The binder covered a patch of bacterial 2-C-methyl-D-erythritol 2,4-cyclodiphosphate synthase where a strand and its adjoining loop lie beside a second loop leading into a helix. Arginine, lysine and histidine side chains lined this surface. The structures and outcomes described here are predictions from a structural model and have not been verified by experiment.

Target sequence: MKKTAATNTQASHGNAAPASGNAVPRVDPLPRIGNGFDVHALAPGLPFFLGGVRIAHSKGCIAHSDGDCLLHALCDAMLGALALGDIGKHFPDTSDEYKGIDSKILLKKTYELIRKAGYIPGNVDCTVYLQAPKISHRIPEMRAVIAGILEMAPDAVSIKATTTERLGFVGREEGIAVQVTVLLWPEG

Starting binder sequence: MSTLTKEQKAALREKAKALTAQAVAFSSELDSMPGDDDDEDKVQLLLLLDQIVETLDAIKKVLQ

Here is the predicted structure of the unmutated complex.
């Protein structure tokens, strides 16, 4: 390994580990990335919600909430970017408050958390692994819904869908998987 | 308050469920048709069918 990076100035680095509970000075002016990954089983007779929209389909996601796998993965990505854990830590399945909840509400609450931490979203990149139904006709609306909640331009929200060529649990239509990457910027 | 009885609401919910199943079947058939997935009529019909099932969700909620 080359040793060319060993002499970097670290004055604002914030190497000190604060005692528990104390406010930590902001010492990382850099943007932060987060990645979320979520999987839901599909069951007959449940409504299918994805990206904040209702799509006609014979199966829907099994979940405590409305089962919106895309919005859940997005929440995980945003929380992950700030090392705040995952959606289950903040919105536990054991709470009646979240039973059947519209996941757009969870996304809005997650957005409020990242704003309180001093960050704003830069861009969002989503990949949906789903054999059926086709969702391409709703992607523009999903982008608009997400961008509206996160106060972003729609062109900063990318959603792509792919099958897994009938391979695995996605290809057998047993479940949906979604991966989301997000960039957060320090505000100010 | 509603004058619909619990039994009447349950029967109407079953009708709403049947309509939902038909709209889903219509959407599935349309999705499976060969041809251009970007066809303007196909896209519009899929959007309308999604709106139908969303409206039926609201009807079922009223009938709870």
């Amino acid at each position: 390994m080359k040793k060319t990076a060993a002499t970097n100035t670290q004055a604002s680095h914030g190497n000190a580990a604060p005692a528990s509970g104390n406010a930590v000075p902001r010492v990382d002016p850099l943007p932060r990335i987060g990645n979320g990954f979520d999987v839901h089983a599909l069951a007959p007779g449940l409504p299918f919600f994805l990206g904040g929209v209702r799509i006609a389909h014979s199966k829907g996601c099994i979940a405590h909430s409305d089962g919106d796998c895309l919005l859940h993965a997005l929440c995980d990505a945003m929380l992950g970017a700030l090392a705040l854990g995952d959606i289950g830590k903040h919105f536990p399945d054991t709470s009646d408050e979240y039973k059947g909840i519209d996941s757009k509400i969870l996304l809005k609450k997650t957005y409020e958390l990242i704003r309180k931490a001093g960050y704003i979203p830069g861009n969002v990149d989503c990949t949906v692994y789903l054999q059926a139904p086709k969702i391409s006709h709703r992607i523009p609306e999903m982008r608009a819904v997400i961008a509206g909640i996160l106060e972003m331009a729609p062109d900063a929200v990318s959603i792509k869908a792919t099958t897994t060529e009938r391979l695995g649990f996605v290809g057998r239509e047993e479940g949906i998987a979604v991966q989301v990457t997000v960039l957060l910027w320090p505000e100010g | 308050m509603s004058t619909l009885t619990k039994e009447q609401k349950a029967a109407l919910r079953e009708k709403a469920k049947a309509l939902t199943a038909q709209a889903v079947a219509f959407s599935s058939e349309l999705d499976s048709m060969p041809g251009d997935d970007d066809d303007e009529d196909k896209v519009q019909l899929l959007l309308l069918l999604d709106q139908i099932v969303e409206t039926l969700d609201a009807i079922k909620k009223v009938l709870q």

The 64-residue binder met the target with two helices and the loop between them. Its first helix and loop reached target A56, H57, S58 and K134, while its second helix ran past target R54, I55, A56, H137 and R138. Each mutant was made from the best design so far, initially the starting sequence. All substitutions were in the binder.

## Mutant 1: V24G+L47R+D57E

Binder V24 lay against target A56, H57 and S58, L47 rested on target H137, and D57 formed a salt bridge with target R54. The V24G+L47R+D57E variant was predicted to be a much weaker binder than the starting design and was dropped. It had no reliable placement on the target. Glycine removes packing surface, and arginine could have been repelled by target R138, but the three substitutions could not be judged separately.

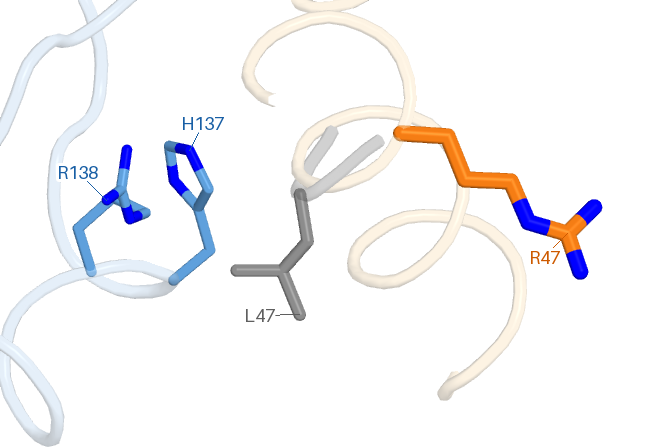
L47R near target H137 and R138, with the mutant laid onto the earlier design's pose (old side chain gray, new one orange, target residues blue). Each close-up shows one of several predicted models, with close polar atoms joined by dashes; some don't hold up in repeat predictions, and the text doesn't count them.

## Mutant 2: L47S

This mutant changed only L47, the second-helix leucine against target H137. Carrying L47S, the binder probably bound about as well as the starting design, and leucine stayed. The small, polar serine only grazed target H137 and R138, suggesting that the leucine's packing had contributed little.

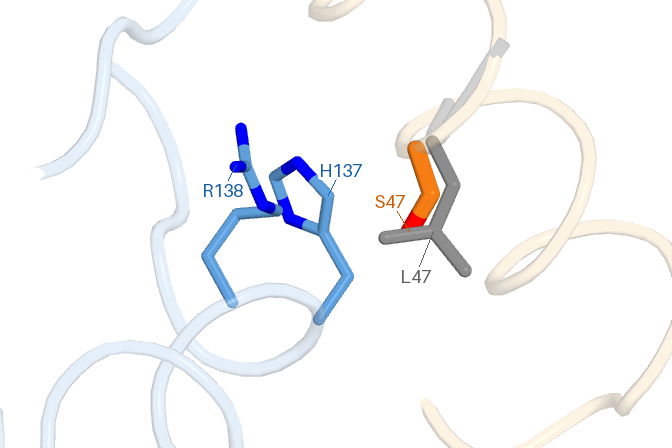
L47S beside target H137 and R138.

## Mutant 3: L46M+V53P+D57E

Binder L46 leaned on target H137, V53 lay against target R54 and A56, and D57 paired with target R54. L46M+V53P+D57E was expected to weaken binding greatly and was discarded. The model could not settle on a bound arrangement. Proline, which lacks a backbone NH, may have distorted the second helix, though it was not tested alone.

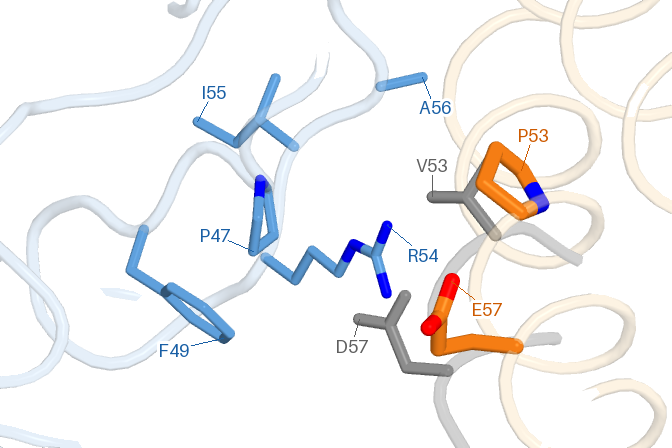
V53P and D57E with target P47, F49, R54, I55 and A56.

## Mutant 4: D31P+D37N+K42L

All three binder positions surrounded target K134: D31 touched it and made a backbone hydrogen bond, D37 formed a salt bridge, and K42 brought a like charge close. The prediction for D31P+D37N+K42L was that it bound the target worse, so it was not kept.

P31 only brushed target K134, N37 brushed target S136, and L42 had no lasting contact. Binder M33 gained a backbone hydrogen bond to target K134, and binder E54 a salt bridge with target R138. These gains apparently did not offset the loosened hold of positions 31 and 37 on the lysine.

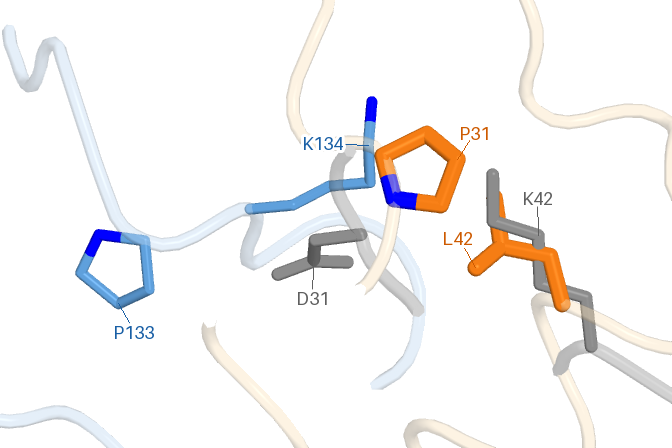
D31P and K42L near target P133 and K134.

## Mutant 5: L47I

Binder L47, which rested on target H137, became its branched isomer. Predicted binding by the L47I variant surpassed that of the starting design, making it the best design so far. I47 touched target H137 and R138 only lightly, much as serine had, so the contacts did not explain the gain.

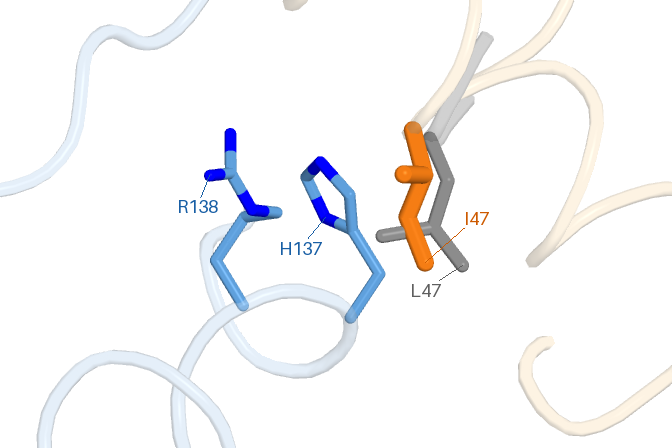
L47I beside target H137 and R138.

## Mutant 6: D37W+I47M+L49H

Binder D37 held its salt bridge with target K134, while I47 grazed target H137 and R138 and L49 grazed target A56. With D37W+I47M+L49H applied, computed binding went down sharply, and the mutant was set aside. No dependable complex emerged. Replacing the loop's acid with a bulky, neutral ring was one plausible cause among the three changes.

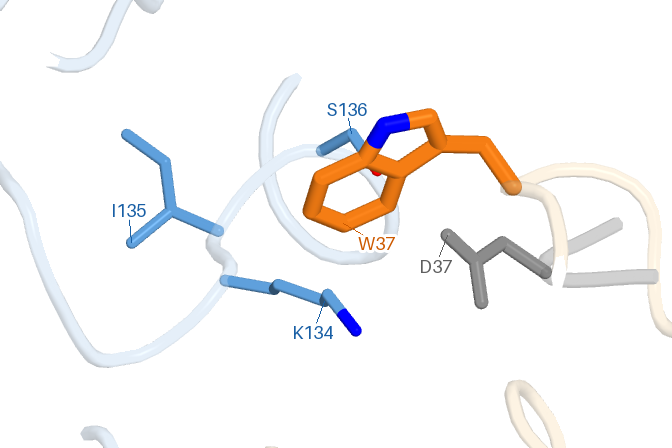
D37W near target K134, I135 and S136.

## Mutant 7: D31E+D57L

Binder D31 lay against target K134 and hydrogen-bonded to it, including to its backbone, and D57 paired with target R54. The D31E+D57L variant was modelled as a far weaker binder than the best design so far and was rejected. Its position on the target was uncertain. Leucine cannot form a salt bridge, and the longer glutamate may have missed the aspartate's hydrogen bonds, so either could have contributed.

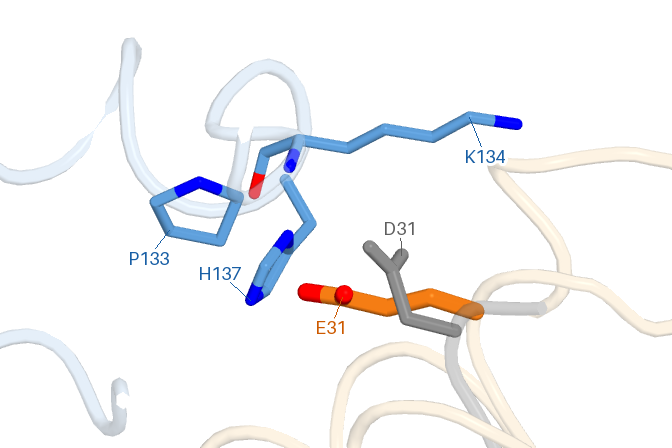
D31E near target P133, K134 and H137.

## Mutant 8: A10K+D31H

Binder A10, in the first helix, had no steady contact with the target, whereas D31 was hydrogen-bonded to target K134. Carrying A10K+D31H, the binder was probably stronger than the best design so far, and both substitutions were carried forward.

K10 stayed off the interface. H31 gave up the hydrogen bonds but lay against target P133 as well as K134, and binder K42 no longer sat close to that lysine. Broader packing by the ring and less charge repulsion may have helped, although neither substitution was isolated.

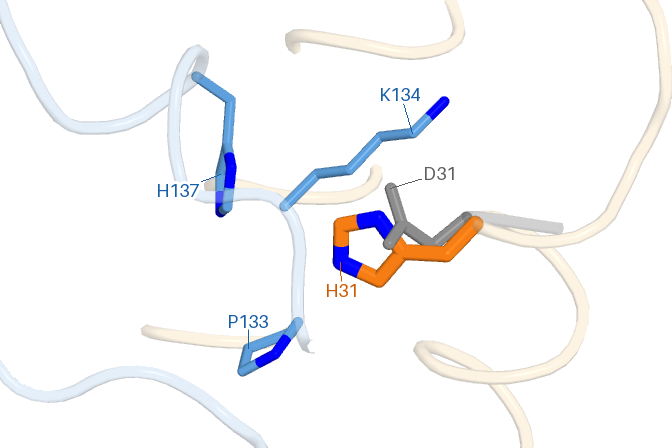
D31H with target P133, K134 and H137.

## Mutant 9: L46F+I47L

Binder L46 rested on target H137, and I47 lightly touched target H137 and R138. L46F+I47L was expected to weaken binding and was not retained. Both F46 and L47 sat against target H137, so added contact there was not enough. Undoing L47I could have accounted for the loss, leaving the effect of phenylalanine unclear.

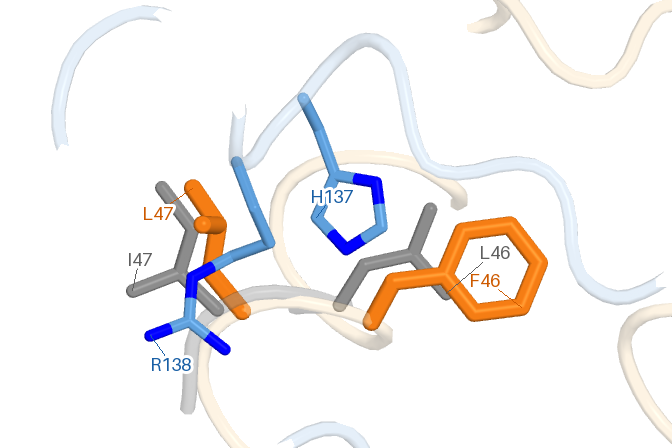
I47L and L46F beside target H137 and R138.

## Mutant 10: A11E

Binder A11 sat in the first helix without a persistent target contact. As modelled, the A11E variant bound the target about the same, and alanine was kept. E11 also found no partner, and its charge was probably too distant from the basic patch to matter.

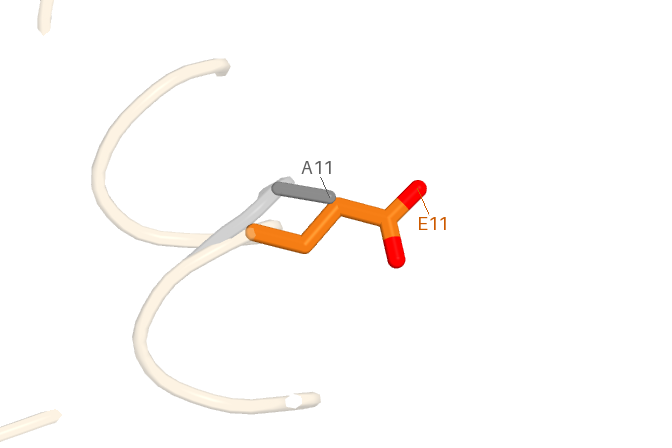
A11E, with no target residue close enough to be drawn.

## Mutant 11: V24Y+H31E+D37E

Binder V24 covered target A56, H57 and S58, H31 lay on target P133 and K134, and D37 both touched and charge-paired with target K134. Predicted binding by the V24Y+H31E+D37E variant trailed that of the best design so far, which stayed in place.

Y24 kept the valine's contacts and added a hydrogen bond to target R54. E37 kept the salt bridge but not the packing, and E31 touched target K134 without reaching P133. Reduced packing on this target loop may have outweighed the new bond.

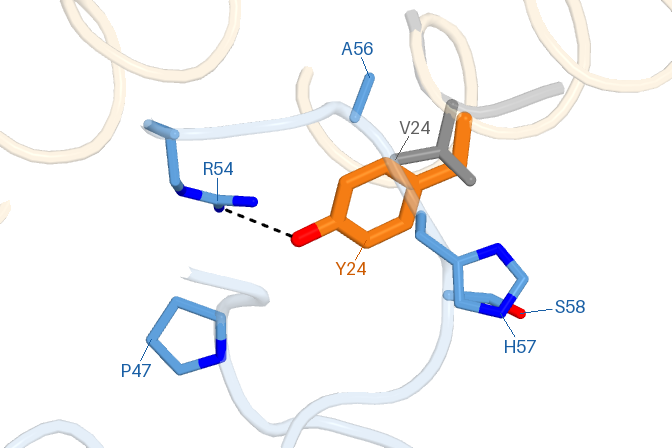
V24Y with target P47, R54, A56, H57 and S58.

## Mutant 12: A58K

Binder A58, in the second helix, made no regular contact with the target. With A58K applied, computed binding stayed roughly flat, and the substitution was not adopted. K58 did not engage the target either, which probably explained why the extra positive charge was tolerated.

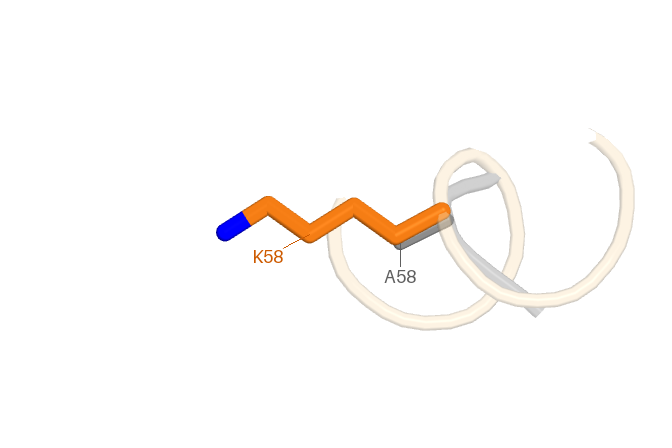
A58K, with no target residue near enough to appear.

## Mutant 13: E54Q

Binder E54 lay against target R54. The E54Q variant was predicted to be a much weaker binder than the best design so far and was dropped. It could not be placed on the target with confidence. Glutamine is nearly the same shape as glutamate but neutral, so the negative charge near target R54 and R138 probably mattered, even though E54 had shown no salt bridge in the parent design.

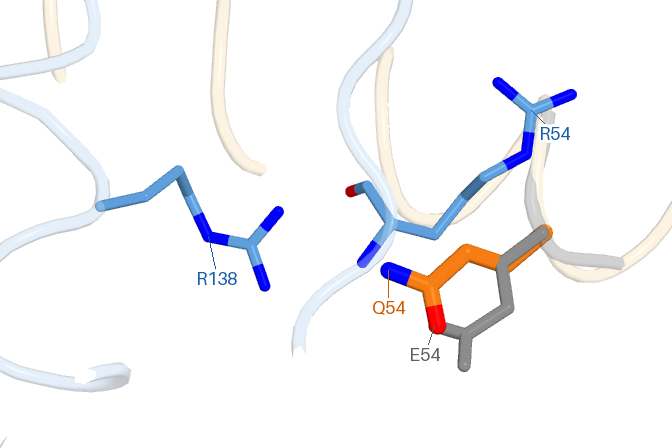
E54Q near target R54 and R138, with the mutant laid onto the earlier design's pose.

## Mutant 14: F26I+Q51K

Neither binder F26, in the first helix, nor Q51, in the second, touched the target consistently. Carrying F26I+Q51K, the binder probably bound much like the best design so far, and the pair was not kept. I26 remained off the interface. K51 formed a salt bridge with target E141 but also approached target R138, so attraction and repulsion may have cancelled.

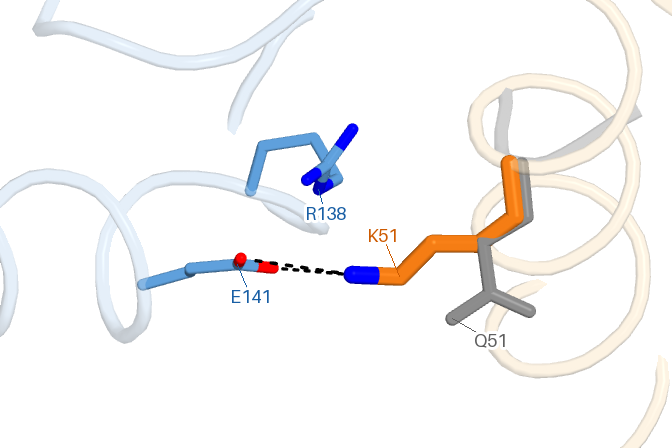
Q51K with target R138 and E141.

## Mutant 15: L46Y+E54P

Binder L46 leaned on target H137, and binder E54 on target R54. L46Y+E54P was expected to weaken binding severely and was discarded. No trustworthy binding mode was found. Proline removed the same charge as E54Q and could also have bent the helix, so the loss could not be assigned to tyrosine.

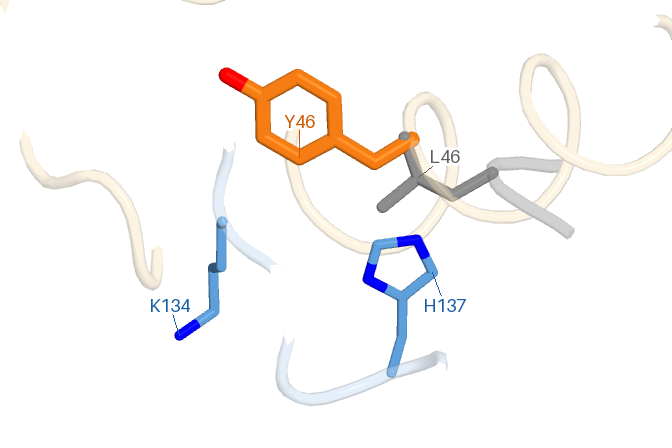
L46Y near target K134 and H137.

## Mutant 16: V43F+D50N

Binder V43 just reached target H137. Binder D50 lay against target I55 and R138, hydrogen-bonded to target H137 and the backbone of target A56, and formed a salt bridge with that same arginine. The forecast for V43F+D50N was that it bound the target far worse, and it was rejected.

The bound arrangement became uncertain. Asparagine can hydrogen-bond but lacks the charge, which may have undone a network joining both sides of the patch. Crowding by phenylalanine was also possible.

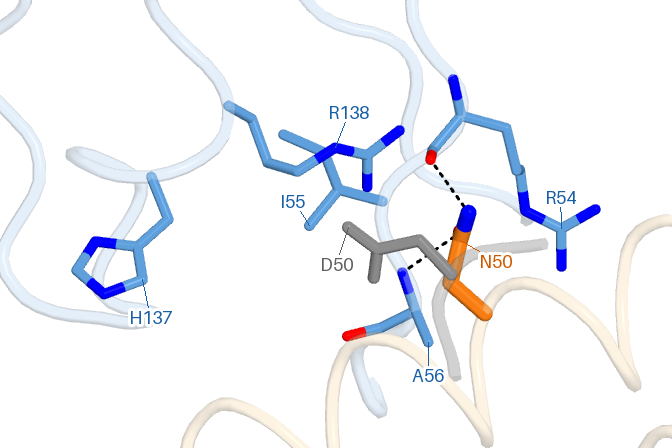
D50N with target R54, I55, A56, H137 and R138.

## Mutant 17: L49A+Q51K+V62I

In the binder's second helix, L49 grazed target A56, while Q51 and V62 had no steady target contacts. Predicted binding by the L49A+Q51K+V62I variant surpassed that of the best design so far, and all three substitutions were carried forward.

A49 still grazed target A56, I62 stayed off the interface, and K51 again paired with target E141 while close to R138. Because the same bridge had brought no net gain alongside F26I, the contacts alone did not explain this improvement.

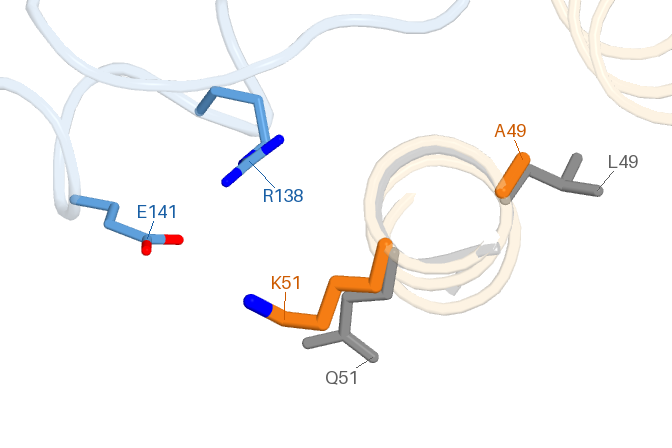
Q51K and L49A, with target R138 and E141.

## Mutant 18: V53D+D57E

Binder V53 lay against target R54 and A56, and D57 paired with target R54. With V53D+D57E applied, computed binding fell steeply, and the mutant was not kept.

Both new acids formed salt bridges with target R54, E57 also lay along it, and D53 still touched target A56. However, binder V24 lost its packing on target A56, and binder K51 lost its bridge to target E141. Putting a charge in place of the nonpolar valine may have shifted the binder, though E57 could also have been responsible.

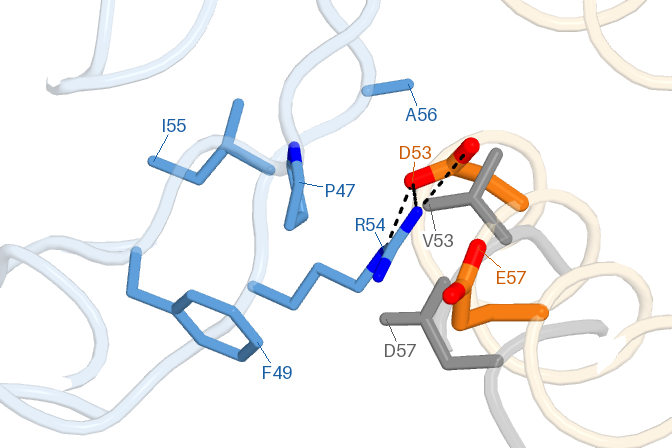
V53D and D57E with target P47, F49, R54, I55 and A56.

## What the predictions favored

The best design overall was mutant 17, which carried A10K+D31H+L47I+L49A+Q51K+V62I relative to the start. It had a confidently modelled interface and was predicted to bind far better than the starting design.

Final binder sequence: MSTLTKEQKKALREKAKALTAQAVAFSSELHSMPGDDDDEDKVQLLILADKIVETLDAIKKILQ

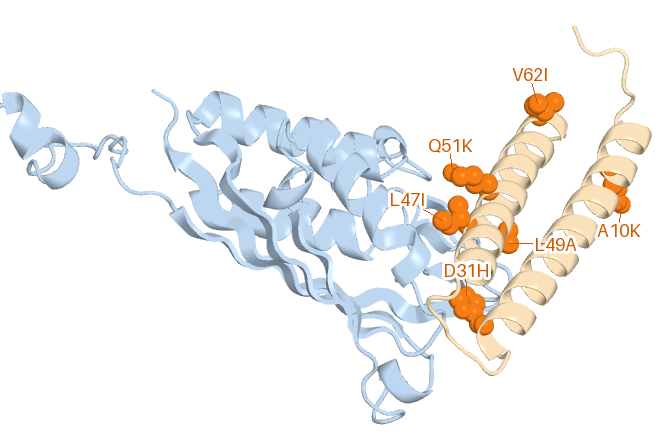
The whole final complex, with the target pale blue, the binder pale orange and side chains that differ from the start shown as orange spheres.

The predictions favored acids facing this basic surface: binder D50 between target A56, H137 and R138, E54 and D57 at target R54, and D37 at target K134. The evidence was most direct for E54. The others were changed only in combinations, all predicted to bind worse.

Around these charges, the models favored modest nonpolar side chains: binder V24 on target A56, H57 and S58, V53 on target R54 and A56, and L46 and I47 on target H137, with isoleucine preferred to leucine at 47. A histidine at binder 31 against target P133 and K134, and a lysine at binder 51 reaching target E141, each belonged to an improved combination without earning individual credit. Charges at binder 11 and 58 made little predicted difference.

The predictions argued against neutralizing the interface acids, putting proline in the contacting helices, or adding salt bridges and hydrogen bonds at the expense of existing packing.